# Designing a minibinder for geranylgeranyl transferase type-2 subunit alpha

The target is geranylgeranyl transferase type-2 subunit alpha from Anisodus, possibly a single domain of it.

Target sequence: MHGRPRKAPTSEEQEAYAIKASKLRSLQSQFLQFHHSNIYTREVLDVSAKLLESNPEYYTAWSYRKLVAQHNLNLPEVENNEESIKSILDEEFRLVCYILEEQ

Starting minibinder: RRRRRRRRRRRLFRRLFRRLLELAPLLSKLASAGNSSKKKRAEIILEILDTAREAYNATDDPEQRRIVVEILKAVLNQ

The two are predicted to dock like this:
Amino acid sequence: MHGRPRKAPTSEEQEAYAIKASKLRSLQSQFLQFHHSNIYTREVLDVSAKLLESNPEYYTAWSYRKLVAQHNLNLPEVENNEESIKSILDEEFRLVCYILEEQ
Amino acid sequence: RRRRRRRRRRRLFRRLFRRLLELAPLLSKLASAGNSSKKKRAEIILEILDTAREAYNATDDPEQRRIVVEILKAVLNQ
Repeated sequence: MHGRPRKAPTSEEQEAYAIKASKLRSLQSQFLQFHHSNIYTREVLDVSAKLLESNPEYYTAWSYRKLVAQHNLNLPEVENNEESIKSILDEEFRLVCYILEEQ
Repeated sequence: RRRRRRRRRRRLFRRLFRRLLELAPLLSKLASAGNSSKKKRAEIILEILDTAREAYNATDDPEQRRIVVEILKAVLNQ
């Protein structure tokens, strides 16, 4: 019996999909709260990265990550610290490359 | 006929070409920055990353996407 049509998702698969979708909606709500409040912490970088892994075309998250990096590069403790500057750039580069390789 | 696919590919190529044109002045700016300001170079690299991401998303052609990735790798090896 080769070539059977793909079956509809089971009840367990439907529930797993709903849980993942609910988690993504929660992350997006949290991200938008950070964005509105101009939060530039590690937490917003982590949340936005998760959103971008699921939806690489979410421009709002990319745009805000750029603002976060620019803000952090202008911090006095970072401005002349080569290792801190490199860390900020490396993080953004690794995320971009990770997203592109997942394609 | 294949006229629609050729027209769509020409539009995608034009959008990619426009993004590549935006990268050239940024790359020139990076080359000219030298060691005069590490913060300045970092900001130029961030703009290059943002523009390259947009170029990647402007096409669904795997070869064009590979070219964008190679440009990003070259920038980081400087």

Every structure and binding outcome here is a computer prediction, with nothing measured at the bench.

## The binder's second and third helices

Round 1 makes K39E, I45V and L76I in the starting design, and the predicted effect is negative. These edits reverse a charge and reshape two hydrophobic side chains. Neither version docks convincingly, so no contacts can explain the difference.

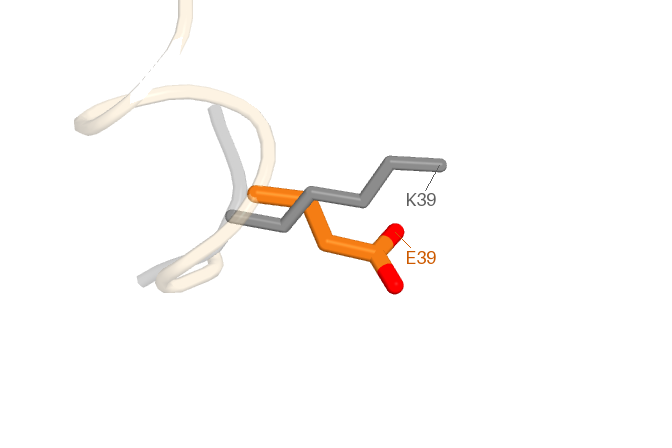
K39E with the old binder overlaid on the new pose and no target residue near enough to draw; close-ups show old side chains in gray, new ones in orange and target residues in blue. In every panel, a dashed line is a polar contact in that particular model; the text goes by what most predictions agree on, which may be fewer bonds.

Round 2 tries K39Y, E43T, L46M and R53W, giving a poorer predicted binder. The second helix trades charged side chains for neutral ones, but still has no reliable placement on the target.

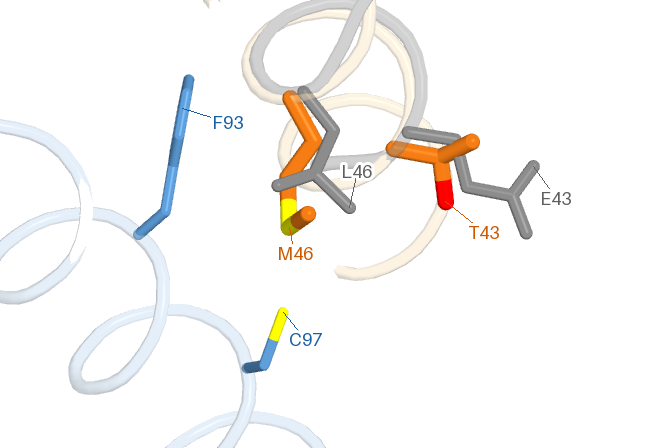
L46M and E43T near target F93 and C97, with the old binder overlaid on the new pose.

In round 3, A42M, L46E, E47R and R53N lower predicted affinity. The binding mode remains uncertain, so the start is still the running best.

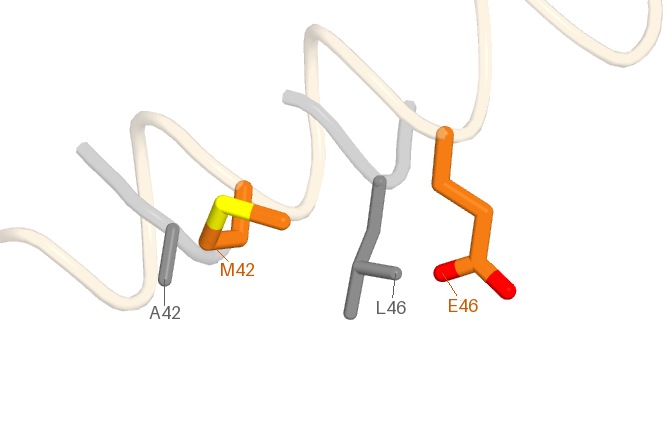
L46E and A42M, with the old binder overlaid on the new pose and no target residue in range.

Round 4 makes Y56H alone, and the predicted effect is strongly positive. A defined complex now appears, with binder H56 resting against target L100 and Q103 and hydrogen bonding to the L100 backbone. Histidine is shorter than tyrosine and carries its polar atoms within the ring, which plausibly lets it sit close and bond at once. H56 is carried forward.

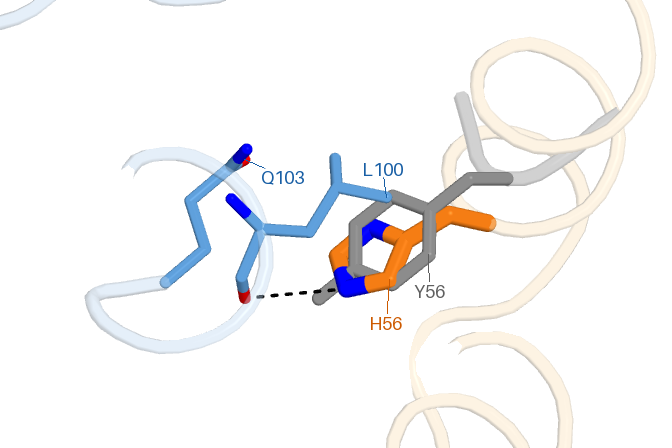
Y56H beside target L100 and Q103.

## Around target K66, F93 and E101

Round 5 combines K38M, E47R and D50A, which are expected to hurt. In the running best, binder K38 forms a salt bridge with target E82, while binder E47 and D50 both pair with target K66. All these bridges go: R47 and A50 find no lasting partner, and M38 lies against target E82, E83 and K86 in a different pose. Stripping the acids from around K66 is a likely cost, though this round cannot isolate it.

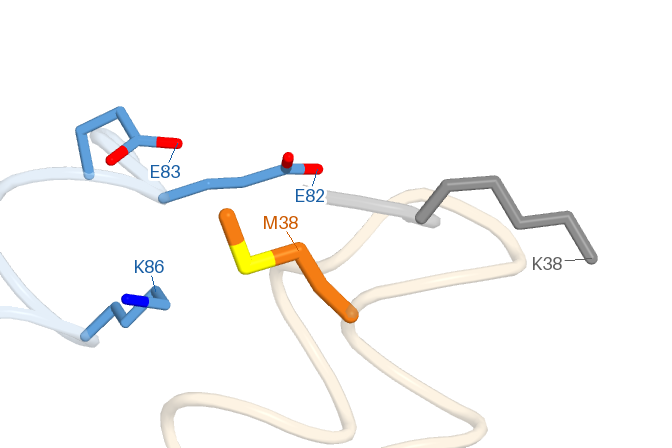
K38M with target E82, E83 and K86, the old binder overlaid on the new pose.

With K73G in round 6, predicted affinity is much lower. The binder's lysine lies across target C97 and reaches E101 for a salt bridge, whereas glycine only grazes target F93. The damage spreads, as binder V69 leaves target L100 and E101 and binder H56 leaves Q103. The lysine probably tethers the third helix, and glycine's flexibility may also weaken the helix itself.

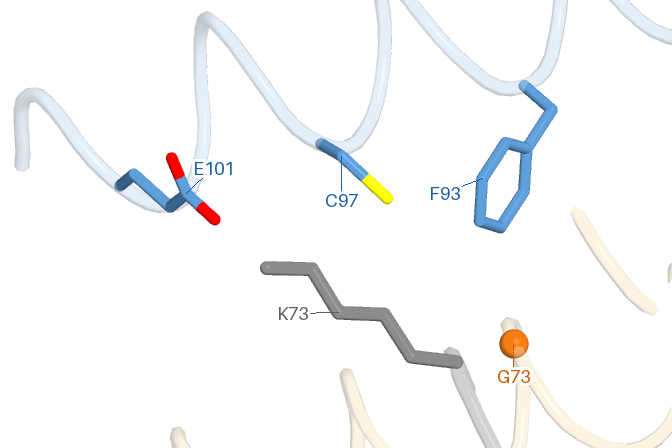
K73G with target F93, C97 and E101.

Round 7 brings E47W, L72H and L76I, and the result is a far poorer predicted binder. Before the edits, binder E47 pairs with target K66 and both leucines lean on target F93. Afterwards there is no dependable complex. Losing the salt bridge or disturbing the nonpolar cover over F93 could each contribute.

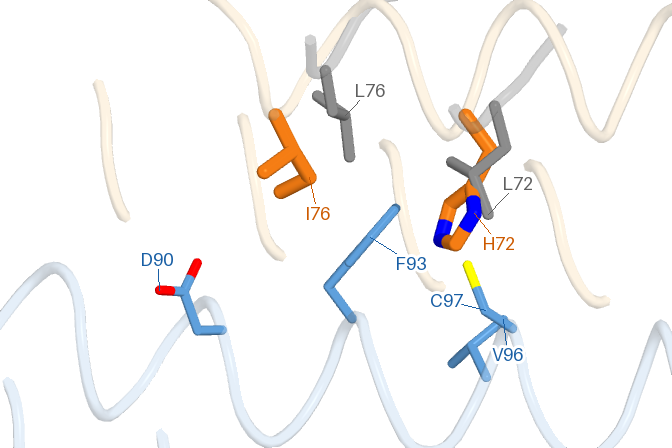
L72H and L76I with target D90, F93, V96 and C97.

## Along the second helix, from target L73 to L100

Round 8 introduces K39W, I45V, H56T and Q78L, with a large negative predicted effect. The docking becomes uncertain, putting in doubt the contacts of binder K39 with target L73 and N74, binder I45 with target L89, and binder H56 with target L100 and Q103. Binder Q78 has no regular partner to lose. Given round 4, I suspect the missing histidine, though the other edits may share the blame.

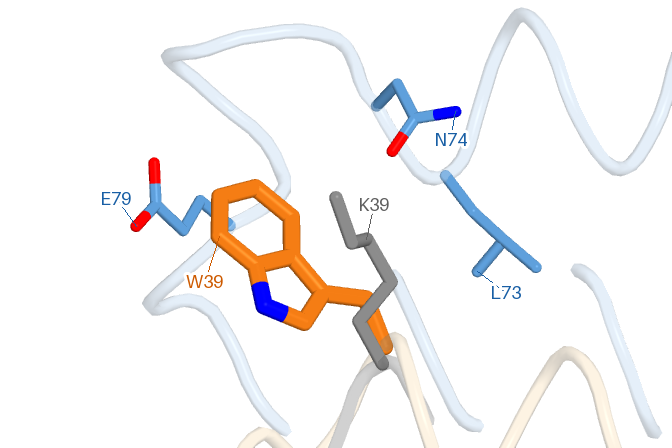
K39W with target L73, N74 and E79.

The round 9 edits, K39M, L46E and D50N, are expected to hurt badly. Binder L46 normally nestles among target A69, L89 and E92; the glutamate meets K66 instead. N50 gives up the bridge to that lysine, and M39 merely brushes target N74. The pose slides, pulling binder A42 off target L73 and L89 and binder K38 off E82. A charge probably fits poorly in the leucine's largely hydrophobic seat.

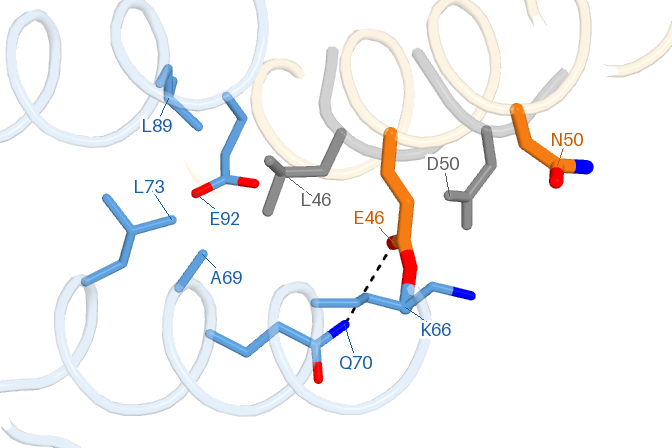
L46E and D50N with target K66, A69, Q70, L73, L89 and E92.

Predicted affinity falls sharply in round 10, with A42F, D50E and R65N. No trustworthy pose survives. Binder A42 sits against target L73 and L89, where a phenyl ring may be too bulky. D50E keeps the charge that pairs with target K66 but changes its reach, and binder R65 has only a glancing contact with target Q103 to lose.

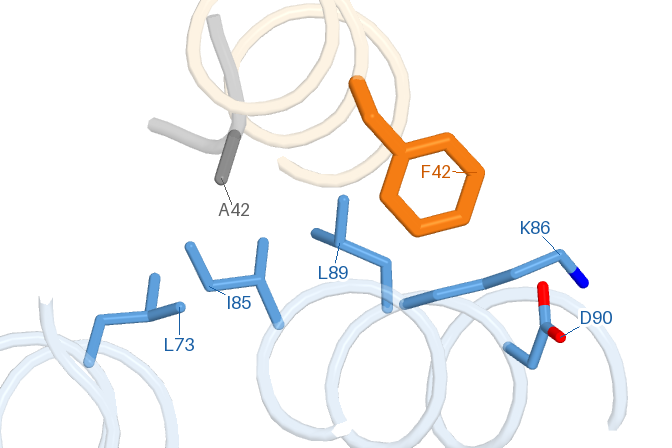
A42F with target L73, I85, K86, L89 and D90, the variant overlaid on the earlier pose.

Round 11 tests K39S, and predicted affinity is lower. The lysine lies against target L73 and hydrogen bonds to N74, while serine touches E79 instead. Binder E43 picks up a hydrogen bond to N74, so the more likely deficit is the nonpolar contact between the lysine's long stem and L73.

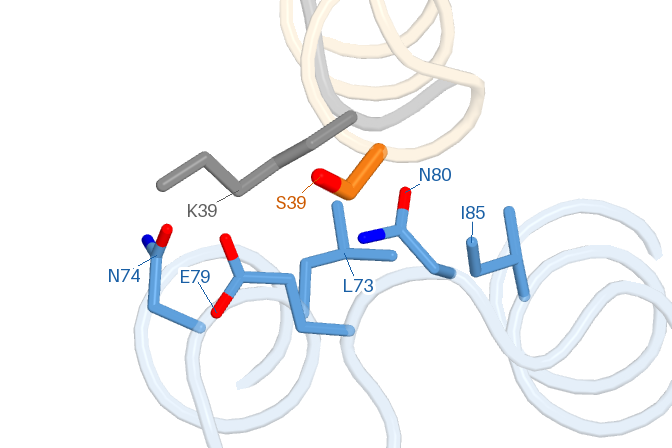
K39S with target L73, N74, E79, N80 and I85.

In round 12, A42K, D50S, H56W and L72V make a much poorer predicted binder. Binder contacts all along the site are altered: A42 with target L73 and L89, D50 with K66, H56 with L100 and Q103, and L72 with F93. The complex is no longer well defined, and no single cause can be picked out.

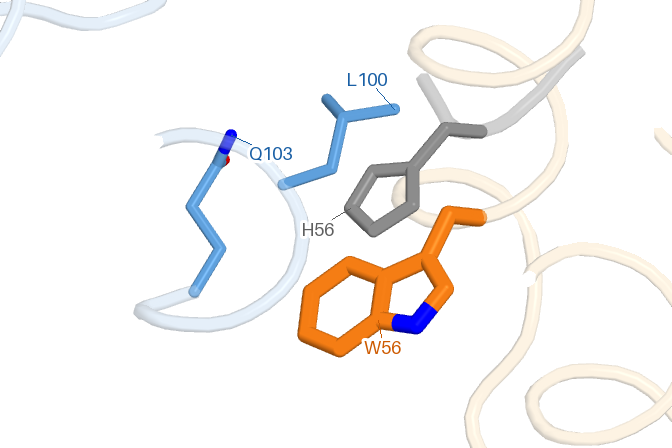
H56W with target L100 and Q103, the variant overlaid on the earlier pose.

Round 13 changes only R53M, and the predicted effect is strongly negative. The binder's arginine lies against target W62, and with methionine the binder loses its settled placement. Arginine's flat, charged tip often pairs well with a tryptophan ring, so its polar end may matter here, although the contact alone does not explain so large a drop.

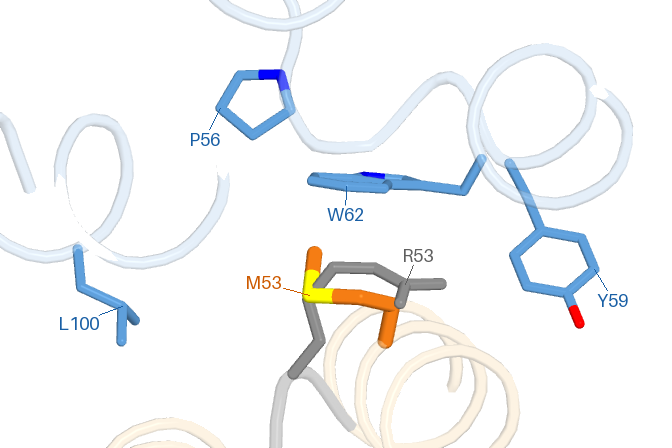
R53M with target P56, Y59, W62 and L100.

## Around target L73, N74 and D90

Round 14 makes K39L, L49I, V69I and L76H, and predicted affinity is higher. Binder L39 keeps the contact with target L73 without bonding to N74, consistent with the reading of round 11. I49 shifts from target E92 and F93 to F93 and V96, and I69 stays on L100 and E101. H76 still covers target F93 and adds a hydrogen bond to D90, suiting a spot where an aromatic ring borders an acid.

Nearby, binder I45 gains target F93, binder L46 exchanges E92 for Q70 and L73, and binder K73 slips off C97. Better hydrophobic fit and the new hydrogen bond may both contribute. All four edits enter the running best, with the credit shared.

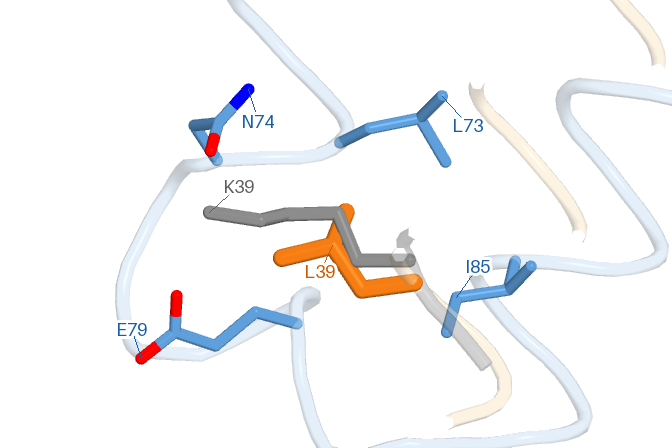
K39L with target L73, N74, E79 and I85.

Round 15 tries A42K, E43K, D50Y and K73R, which together are expected to hurt. Binder K42 hydrogen bonds to the backbone of target L73, K43 to N74 and Y50 to E92, while R73 preserves the bridge to E101. However, Y50 lies against target W62 and K66 without the salt bridge, position 42 swaps target L89 for I85, and binder L39 leaves L73. The added hydrogen bonds apparently do not make up for those losses.

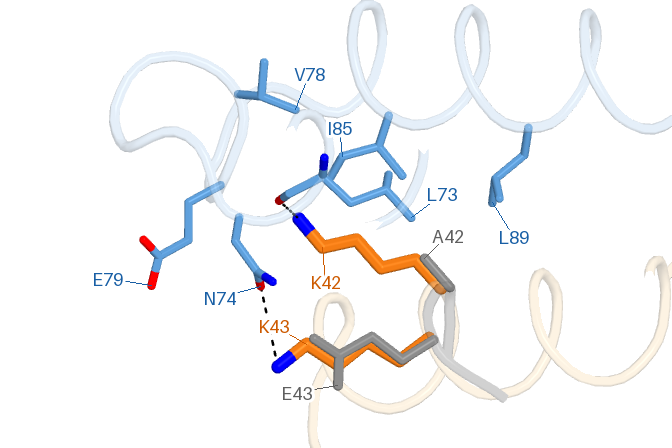
A42K and E43K with target L73, N74, V78, E79, I85 and L89.

## The first helix and the rim of the site

Round 16 makes R5S and leaves predicted affinity essentially unchanged. Neither side chain, on the binder's first helix, holds a contact with the target. The running best keeps R5.

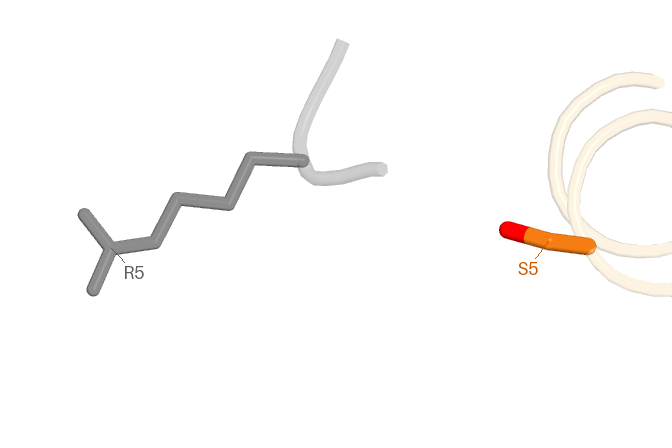
R5S, with the old binder overlaid on the new pose and no target residue nearby.

For L39H, E43L and R53E in round 17, the predicted effect is negative. Binder H39 hydrogen bonds to target N74 and the L73 backbone and touches E79, while L43 takes over the nonpolar contact with L73. E53 stays against target W62 and V96 and hydrogen bonds to W62, so a complex can form without the arginine. Binder L46 trades target L89 for E92, perhaps a costly exchange, but the contacts give no clear verdict.

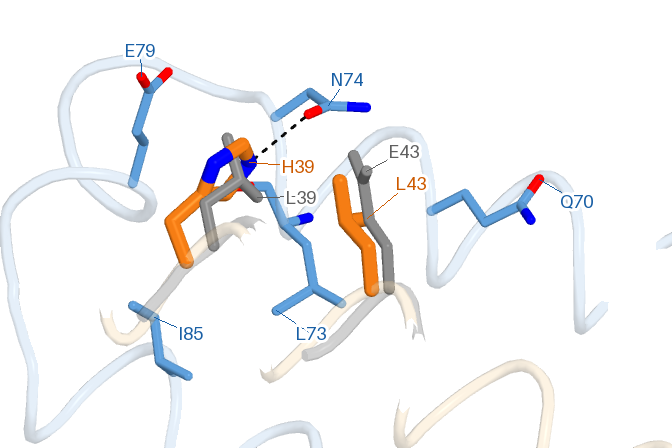
L39H and E43L with target Q70, L73, N74, E79 and I85.

Round 18 combines A31R, Q64T and H76E, with a roughly neutral predicted effect. Binder positions 31 and 64 stay clear of the target. E76 keeps contact with target F93 but replaces the hydrogen bond to D90 with a nearby like charge. That this is tolerated suggests the bond is not essential. None of these edits is kept.

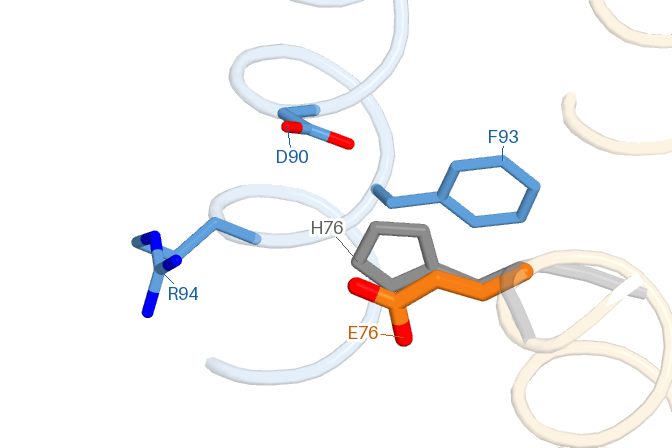
H76E with target D90, F93 and R94.

Round 19 makes K38A, E43H and K73R, yielding a better predicted binder. Where binder E43 only skims target N74, H43 hydrogen bonds to it and settles against Q70 and L73, its ring apparently suiting this mixed surface. R73 keeps the bridge to target E101 and regains C97. A38 still touches target E82, and binder L39 adds E79. All three edits are kept, though their separate effects are unknown.

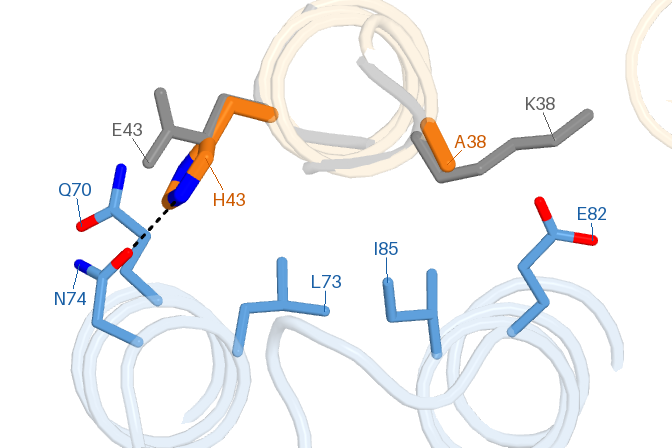
E43H and K38A with target Q70, L73, N74, E82 and I85.

## What the target asks of a binder

The round 19 design is the best overall, a far better predicted binder than the start, with a confidently modelled interface. It carries K38A, K39L, E43H, L49I, Y56H, V69I, K73R and L76H.

Final sequence: RRRRRRRRRRRLFRRLFRRLLELAPLLSKLASAGNSSALKRAHIILEIIDTAREAHNATDDPEQRRIVIEILRAVHNQ

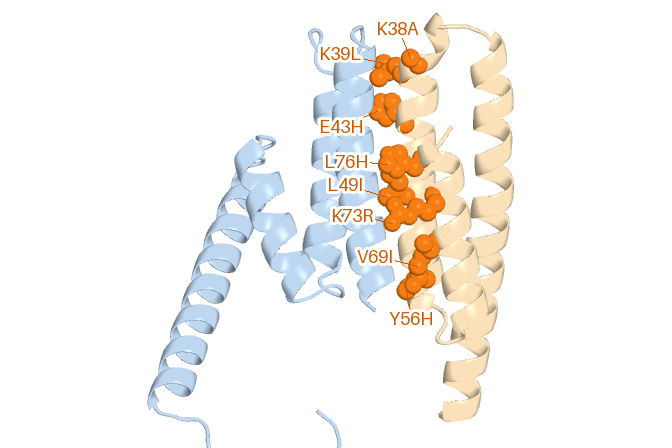
The final complex, with the target in pale blue, the binder in pale orange and side chains that differ from the start as orange spheres.

The predictions favor a hydrophobic face on the binder's second and third helices. Binder L39, A42, I45, L46 and I49 cover the strip from target L73 through L89 to F93 and V96. Binder L72, V75 and H76 close around F93, and I69 meets L100.

Around that face, single edits give the firmest evidence: histidine at binder 56 against target L100 and Q103, arginine at 53 on W62, a long basic side chain at 73 for E101, and enough nonpolar bulk at 39 to reach L73. Grouped edits also favor acids at binder 47 and 50 for target K66, and histidines at 43 and 76 beside N74 and D90, though 76 tolerates glutamate.

The predictions argue against glycine at binder 73, methionine at 53 and serine at 39. Less certainly, they discourage bulk at 42, a charge at 46 and replacing D50. Extra hydrogen bonds are not expected to help if they cost hydrophobic contacts or salt bridges.